Student: Which surface of the target, the endolytic peptidoglycan transglycosylase RlpA, does this nanobody cover?

Target: MRSPAPPLALLLVGLALAGCASSRSGHECGRASWYGLDGNRTANGEIANSRGMTAAHPSLPFGTKMRVKNMDNGRTVTVRINDRGPFAKGRVVDVTEAAAMRLGFRDAGVARVCLARS

Starting binder: QVQLQESGGGLVQAGGSLRLSCTTSGRIDDRYTMSWFRQAPGEEREFVGAIRWSDGSTYYADSVKGRFTISRDNAKNTFYLQMNSLKTEDTAVYYCAAAGTTHLSSNRYEYDYWGQGTQVTVSS

The two are predicted to dock like this:
Amino acid sequence: MRSPAPPLALLLVGLALAGCASSRSGHECGRASWYGLDGNRTANGEIANSRGMTAAHPSLPFGTKMRVKNMDNGRTVTVRINDRGPFAKGRVVDVTEAAAMRLGFRDAGVARVCLARS
Amino acid sequence: QVQLQESGGGLVQAGGSLRLSCTTSGRIDDRYTMSWFRQAPGEEREFVGAIRWSDGSTYYADSVKGRFTISRDNAKNTFYLQMNSLKTEDTAVYYCAAAGTTHLSSNRYEYDYWGQGTQVTVSS
């Protein structure tokens, strides 16, 4: 007579393979866009200023400083999180128009970026 | 996921008025900014105006400011473009769009969801 069913430990293997660890220096990479319509309040209560070095992030604490690297040209800026969003799949940050100009993607409208805490 | 449907396009004489509607099939909440864009033949898609869903704040392109008004109806998941004093250069396909963001934006690449468009033709 053969033993009862195989151990349930086999089911754990399928879940563990999802681990592309996100721990590589805390980098978060994805698409960025920009916004520049001044005068409205940001999520932290500031008045939006397209000439500042600030950004929207879906969850990072307000005041967090992030280095943003445009992966297409290697340019970087440091921005302070003062707003929320984007909430779309594959997007990681929206920056001010001034930050997009320094990053070299203002005219293209989007860029592939990686984020790191500064 | 948000699906968008424009309606209300058509032919109108210069100086006339037209109201476009954009009805959403997904839930729109305070995290969304909604907009109108337009595209004339051979041109790039051009920003017309936007509304922040949370507080109803609006922003308009200079070419339409004072003539066009955006409004919303939260109960119907619908927002509108009222177009007054129409000019022949307003002739275009009009698109509504939605972005998952709490800020107003004229950058079309922030908008992740788009309607199929409705034609507006302004005759002289």
């Amino acid at each position: 007579m053969r033993s009862p069913a195989p151990p349930l430990a086999l089911l754990l293997v399928g879940l563990a393979l999802a681990g592309c660890a996100s721990s590589r220096s805390g980098h978060e990479c994805g698409r960025a866009s920009w916004y520049g319509l001044d005068g409205n309040r940001t999520a932290n209560g500031e008045i939006a200023n397209s000439r500042g070095m600030t950004a929207a992030h879906p969850s990072l604490p307000f005041g967090t400083k992030m280095r943003v690297k445009n992966m297409d040209n290697g340019r970087t800026v440091t921005v302070r999180i003062n707003d929320r969003g984007p909430f779309a799949k594959g997007r990681v940050v929206d920056v001010t128009e001034a930050a997009a100009m320094r990053l070299g993607f203002r005219d293209a409208g989007v860029a592939r970026v990686c984020l790191a805490r500064s | 996921q948000v699906q968008l449907q424009e309606s209300g396009g058509g032919l109108v004489q210069a100086g006339g008025s037209l109201r476009l509607s954009c009805t959403t099939s997904g839930r729109i909440d305070d995290r969304y900014t909604m907009s109108w864009f337009r595209q004339a033949p051979g041109e790039e898609r051009e920003f017309v105006g936007a509304i922040r869903w949370s507080d109803g704040s609006t922003y308009y392109a200079d070419s339409v400011k004072g003539r066009f008004t955006i409004s919303r109806d939260n109960a119907k998941n619908t927002f509108y473009l009222q177009m007054n004093s129409l000019k022949t250069e307003d002739t275009a396909v009009y698109y509504c769009a939605a972005a998952g963001t709490t800020h107003l934006s004229s950058n079309r690449y922030e908008y992740d969801y788009w309607g199929q468009g409705t034609q507006v033709t302004v005759s002289s």

Tutor: A patch of strands, including Ser33, Trp34, Tyr35 and Asp94, and loops carrying Leu37, Phe87, Arg91 and Gly109. Numbering runs sequentially along each chain, not by an antibody scheme. All structures and binding effects here are computed rather than observed.

Student: The starting binder is our first reference. Its CDR3 residue His103 rests against target Tyr35 and Asp94, hydrogen-bonding to the latter. What does His103Arg do to binding?

Tutor: It weakens predicted binding. Arginine keeps the packing, forms salt bridges with target Asp83 and Asp94, and bonds to the Arg84 backbone. Those contacts don't explain the loss; perhaps the compact histidine fits better.

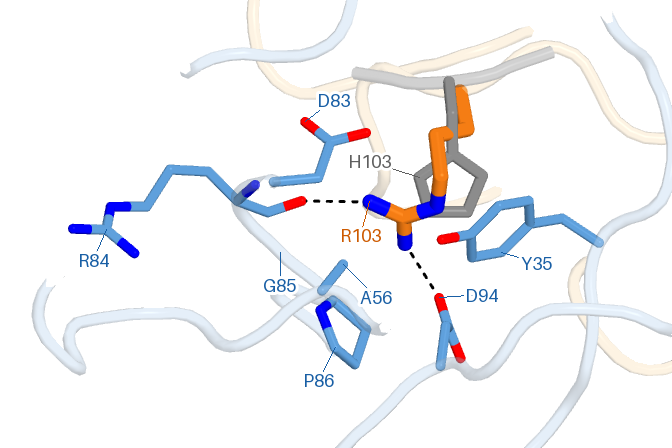
His103Arg near target Tyr35, Asp83 and Asp94, with the old side chain gray, the new one orange and target residues blue. Only one of the repeated predictions is pictured each time, with dashes for its possible hydrogen bonds; the text counts only contacts that most of the models share.

Student: Tyr59, in CDR2, lies against target Leu37. Is Tyr59Trp predicted to improve on the reference?

Tutor: No, they are roughly equal. The larger ring also reaches target Asp38, apparently to little benefit, so tyrosine stays.

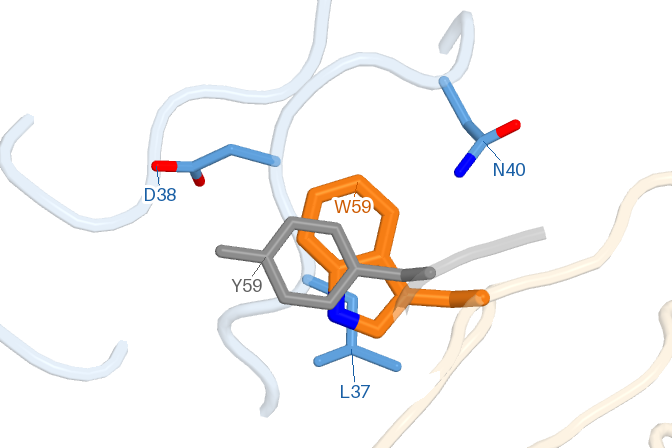
Tyr59Trp beside target Leu37, Asp38 and Asn40.

Student: In CDR3, Tyr109 covers target Ala108, Gly109 and Val110, while Glu110 hydrogen-bonds to target Ser33 and sits near Asp94. Is Tyr109Glu/Glu110Ala a downgrade?

Tutor: No, a predicted upgrade, and it becomes the reference. Glu109 still touches target Gly109 and Val110, and its backbone bonds to Arg91. Ala110 makes little contact, while binder Ser105 gains a bond to the target's Trp34 backbone. Removing a negative charge beside Asp94 plausibly helps, though this mutant cannot separate the two changes.

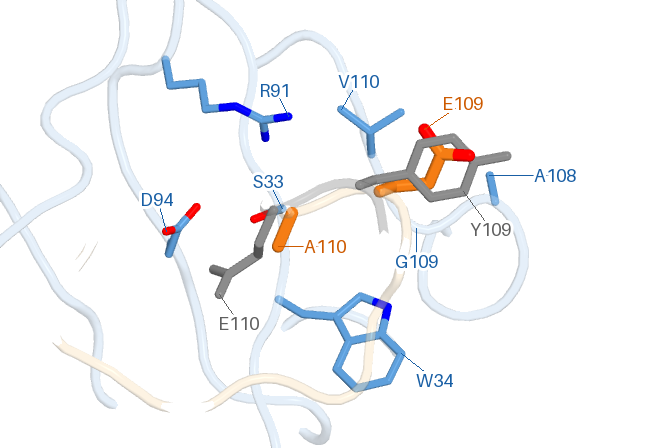
Tyr109Glu/Glu110Ala with target Ser33, Arg91, Asp94, Gly109 and Val110.

Student: Also in CDR3, Thr101 grazes target residues Arg84 through Phe87 and Asp94, and Leu104 leans on target Leu37. True or false: Thr101Tyr/Leu104His alters binding very little.

Tutor: False; predicted binding deteriorates sharply. Tyr101 presses against target Pro86, Phe87 and Asp94, and His104 hydrogen-bonds to target Asn40, but binder His103 loses its hold on Asp94. The tyrosine may crowd it out, although either change could be responsible.

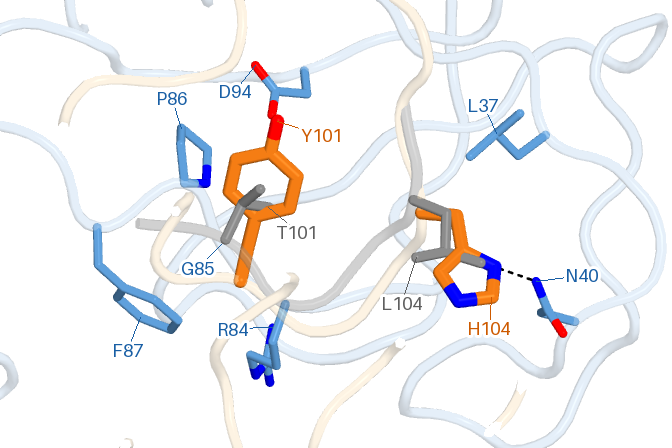
Thr101Tyr/Leu104His with target Leu37, Asn40, Pro86, Phe87 and Asp94.

Student: CDR3's Gly100 shares a backbone-to-backbone hydrogen bond with target Phe87. Describe the predicted consequence of Gly100Glu.

Tutor: Improvement. Glutamate keeps that bond and packs against target Phe87 and Ala88, while binder Thr101 and Thr102 settle onto Pro86 and Phe87. No salt bridge appears, so closer packing along this target loop is the likelier reason. This mutant is now the reference.

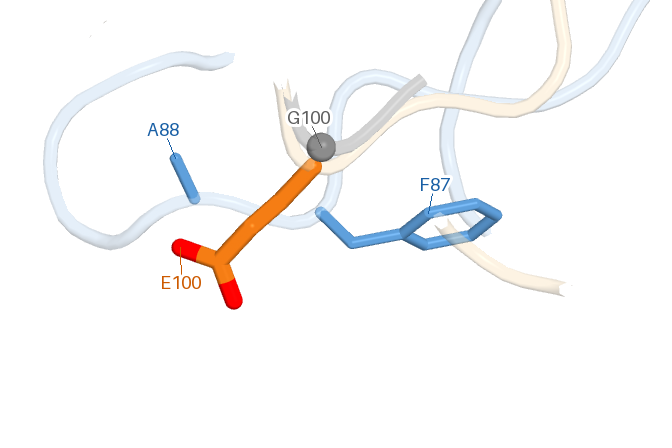
Gly100Glu beside target Phe87 and Ala88.

Student: Ser106, in CDR3, touches target Leu37. What does Ser106Lys do to binding?

Tutor: Nothing notable; predicted binding holds steady, and serine stays. Lysine adds contact with target Trp34, perhaps too little to repay restraining a flexible side chain.

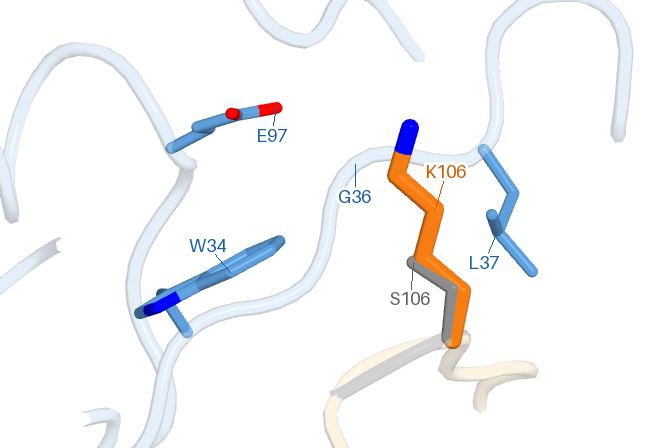
Ser106Lys near target Trp34 and Leu37.

Student: Its neighbor Asn107 nestles against target Trp34 and Gly109, hydrogen-bonding to both backbones. Is Asn107Ser expected to be an improvement?

Tutor: No, a step backward. Serine still touches Trp34 but makes neither bond, probably because it is too short to bridge them as the amide does. Binder Arg52 also loses its bond to the target's Arg41 backbone.

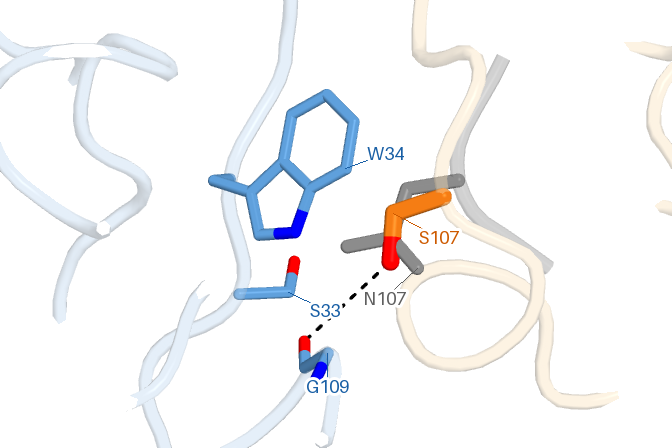
Asn107Ser with target Ser33, Trp34 and Gly109.

Student: Binder Thr101 now rests on target Pro86, and Leu104 on target Leu37 and Asn40. Should Thr101Arg/Leu104Arg be considered a downgrade?

Tutor: Yes, a large predicted downgrade. The binder adopts a different pose, with Arg101 against target Tyr35 and Asp94 and bonded to the Arg84 backbone, while Arg104 finds no stable partner. Arg101 may compete for the site that binder His103 uses, but losing the leucine could matter too.

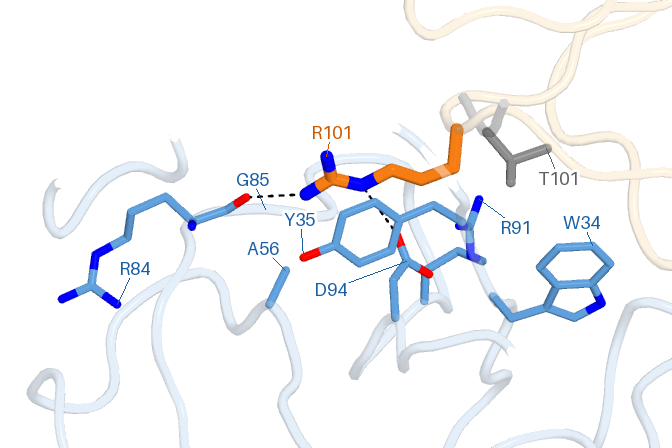
Thr101Arg near target Tyr35, Arg84 and Asp94, with the old binder laid onto the new pose.

Student: The binder's Arg31, in CDR1, lies against target Phe87. True or false: Arg31Tyr makes very little difference.

Tutor: True, as modelled, so arginine stays. Tyrosine meets the same ring, suggesting that either side chain supplies enough surface.

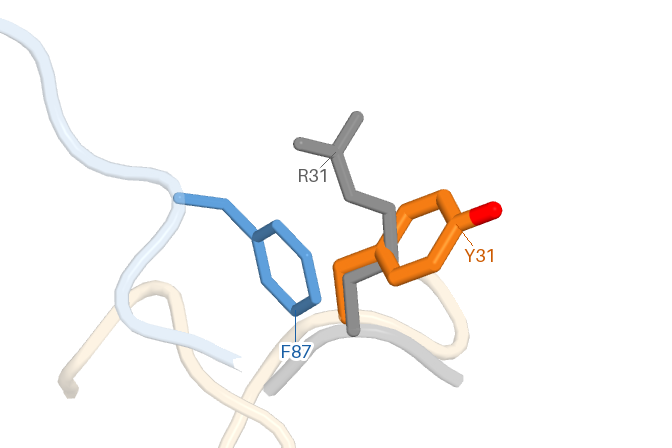
Binder Arg31Tyr beside target Phe87.

Student: CDR2's Thr58 only brushes target Asn40. What is the predicted effect of Thr58Asn?

Tutor: None. Asparagine is just as peripheral, which probably explains it. The reference stands.

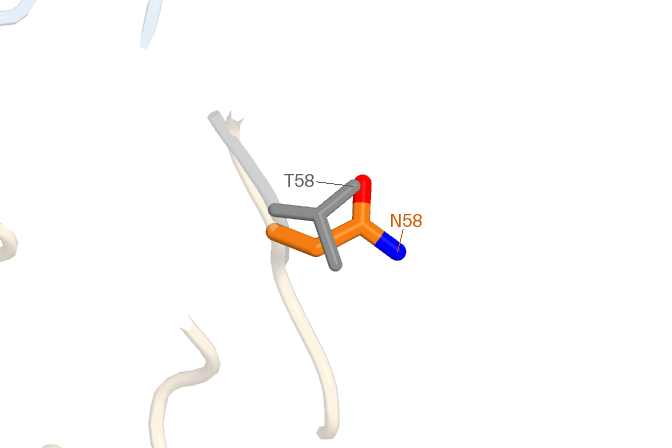
Thr58Asn, with no target residue close enough to be drawn.

Student: Back to binder Leu104, against target Leu37 and Asn40. What does Leu104Phe do?

Tutor: Predicted binding holds steady, and leucine stays. Phenylalanine keeps Asn40 but leaves Leu37, which the binder's framework Phe47 picks up. Binder Arg52 and Thr102 lose their bonds to the target backbone, while Tyr59 gains contact with Asn40. The gains and losses may cancel.

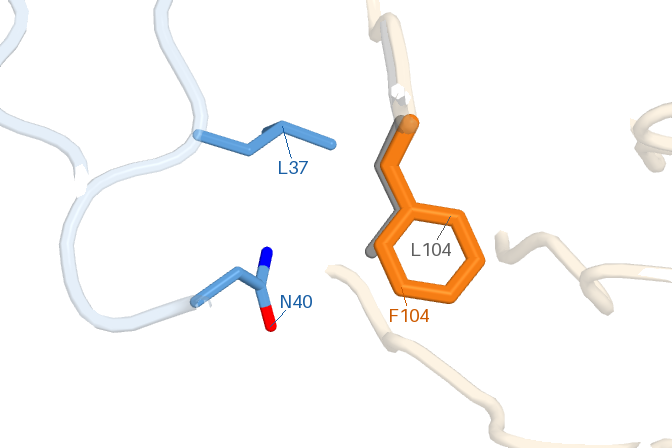
Leu104Phe with target Leu37 and Asn40.

Student: CDR2's Arg52 bonds to the target's Arg41 backbone, and CDR3's Asp112 forms salt bridges with target Arg31 and Arg91. Is Arg52Asp/Asp112Glu predicted to beat the reference?

Tutor: No, it is a step backward. Asp52 has no lasting contact, and Glu112 keeps Arg91 and touches target Ala88 but loses target Arg31. Other mutants shed the Arg52 bond at no evident cost, so that loss alone is a weak explanation. The missing salt bridge or the charge reversal may matter, but neither is isolated.

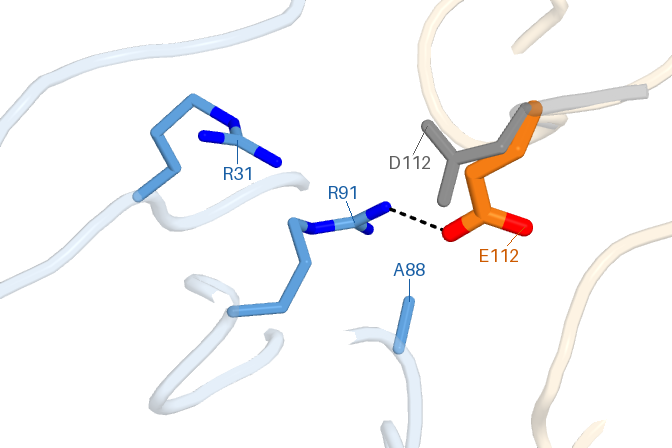
Asp112Glu with target Arg31, Ala88 and Arg91.

Student: Binder Tyr59 still sits against target Leu37. Is Tyr59Arg a downgrade?

Tutor: No, essentially a lateral move in the predictions, and it is not kept. Arginine touches target Leu37, Gly39 and Asn40, hydrogen-bonding to Asn40 and the Asp38 backbone. As with tryptophan, extra contacts bring no gain, so this position seems tolerant of different large side chains.

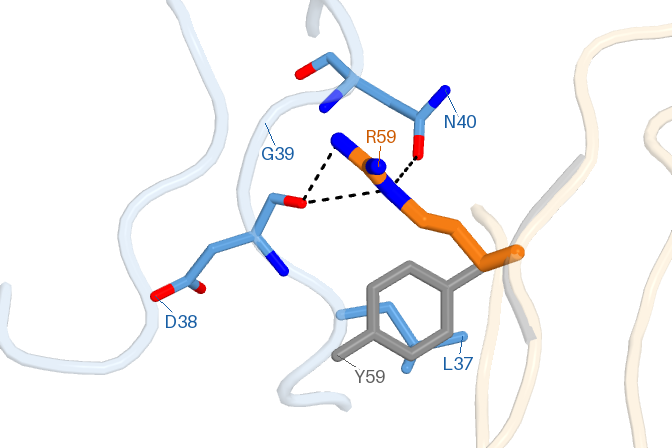
Tyr59Arg along target Leu37, Asp38, Gly39 and Asn40.

Student: Binder His103 holds target Tyr35 and Asp94, while Ala110 hardly reaches target Ser33 and Arg91. True or false: His103Tyr/Ala110Glu alters binding very little.

Tutor: False; computed binding deteriorates. Tyr103 keeps histidine's contacts and adds target Ala56 and Gly85, but Glu110 returns a negative charge beside Asp94, and binder Thr102 loses target Arg84 and Phe87. Repulsion is plausible, though tyrosine's bulk may contribute.

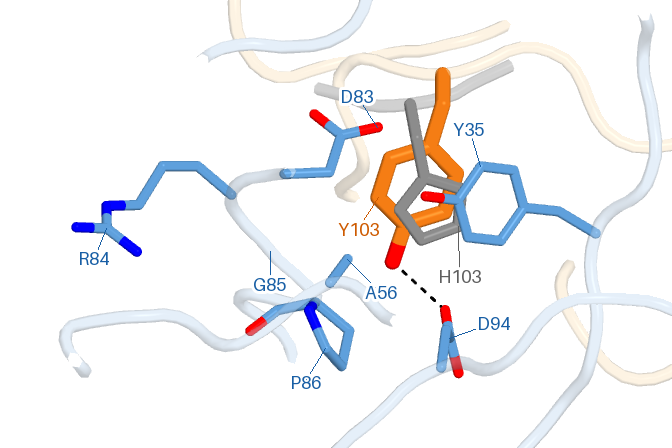
His103Tyr among target Tyr35, Ala56, Gly85 and Asp94.

Student: Take binder Ala110 alone, with its faint contact to target Ser33 and Arg91. What is the predicted consequence of Ala110Asp?

Tutor: Decline. Aspartate hydrogen-bonds to Ser33 but sits close to target Asp94, and binder Asp112 loses its salt bridge to target Arg31. Together with both glutamate comparisons, this suggests that an acid here costs more than a hydrogen bond repays.

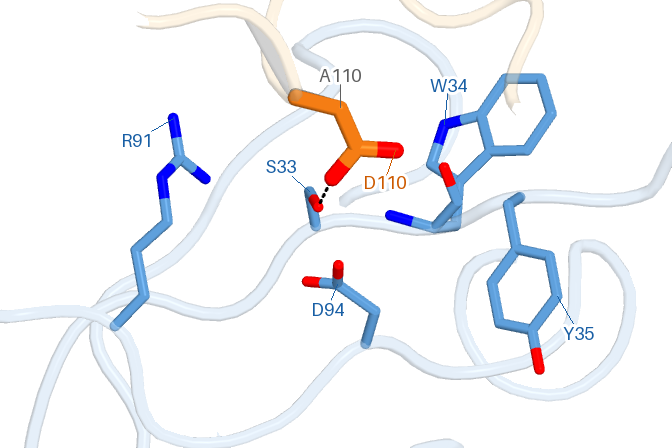
Ala110Asp near target Ser33, Arg91 and Asp94.

Student: Which design comes out best overall?

Tutor: The one carrying Gly100Glu/Tyr109Glu/Glu110Ala. It is predicted to bind far better than the start, with a confidently modelled interface.

Final binder: QVQLQESGGGLVQAGGSLRLSCTTSGRIDDRYTMSWFRQAPGEEREFVGAIRWSDGSTYYADSVKGRFTISRDNAKNTFYLQMNSLKTEDTAVYYCAAAETTHLSSNREAYDYWGQGTQVTVSS

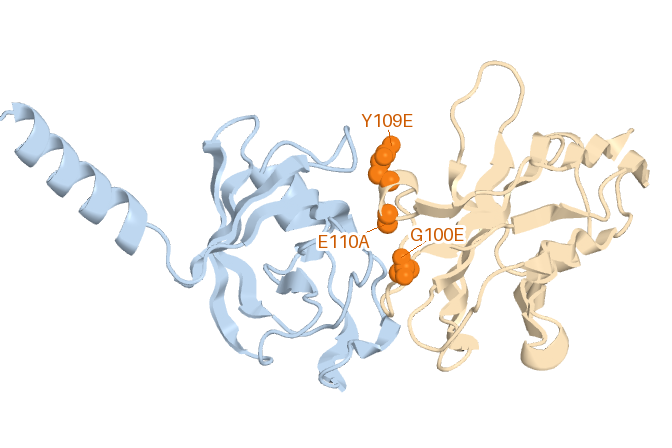
The final complex, with the target pale blue, the binder pale orange and side chains that differ from the start as orange spheres.

Student: What does this target want from a binder?

Tutor: The predictions favor an interface carried by CDR3: histidine at 103 against target Tyr35 and Asp94, asparagine at 107 bridging the target's Trp34 and Gly109 backbones, and glutamate at 100 lying along target Phe87 and Ala88. Paired changes give less direct support for a small residue at 101, glutamate at 109 with alanine at 110, and aspartate at 112 facing the target's arginines, with Arg52 retained in CDR2.

They disfavor an acid at binder position 110, arginine at 103, serine at 107, and bulky replacements at 101 and 104 together. Binder positions 31, 58, 59, 104 and 106 tolerate the single changes tried, without gain. Added contacts alone are a poor guide here: the predictions appear to reward a snug CDR3 that keeps negative charge away from target Asp94.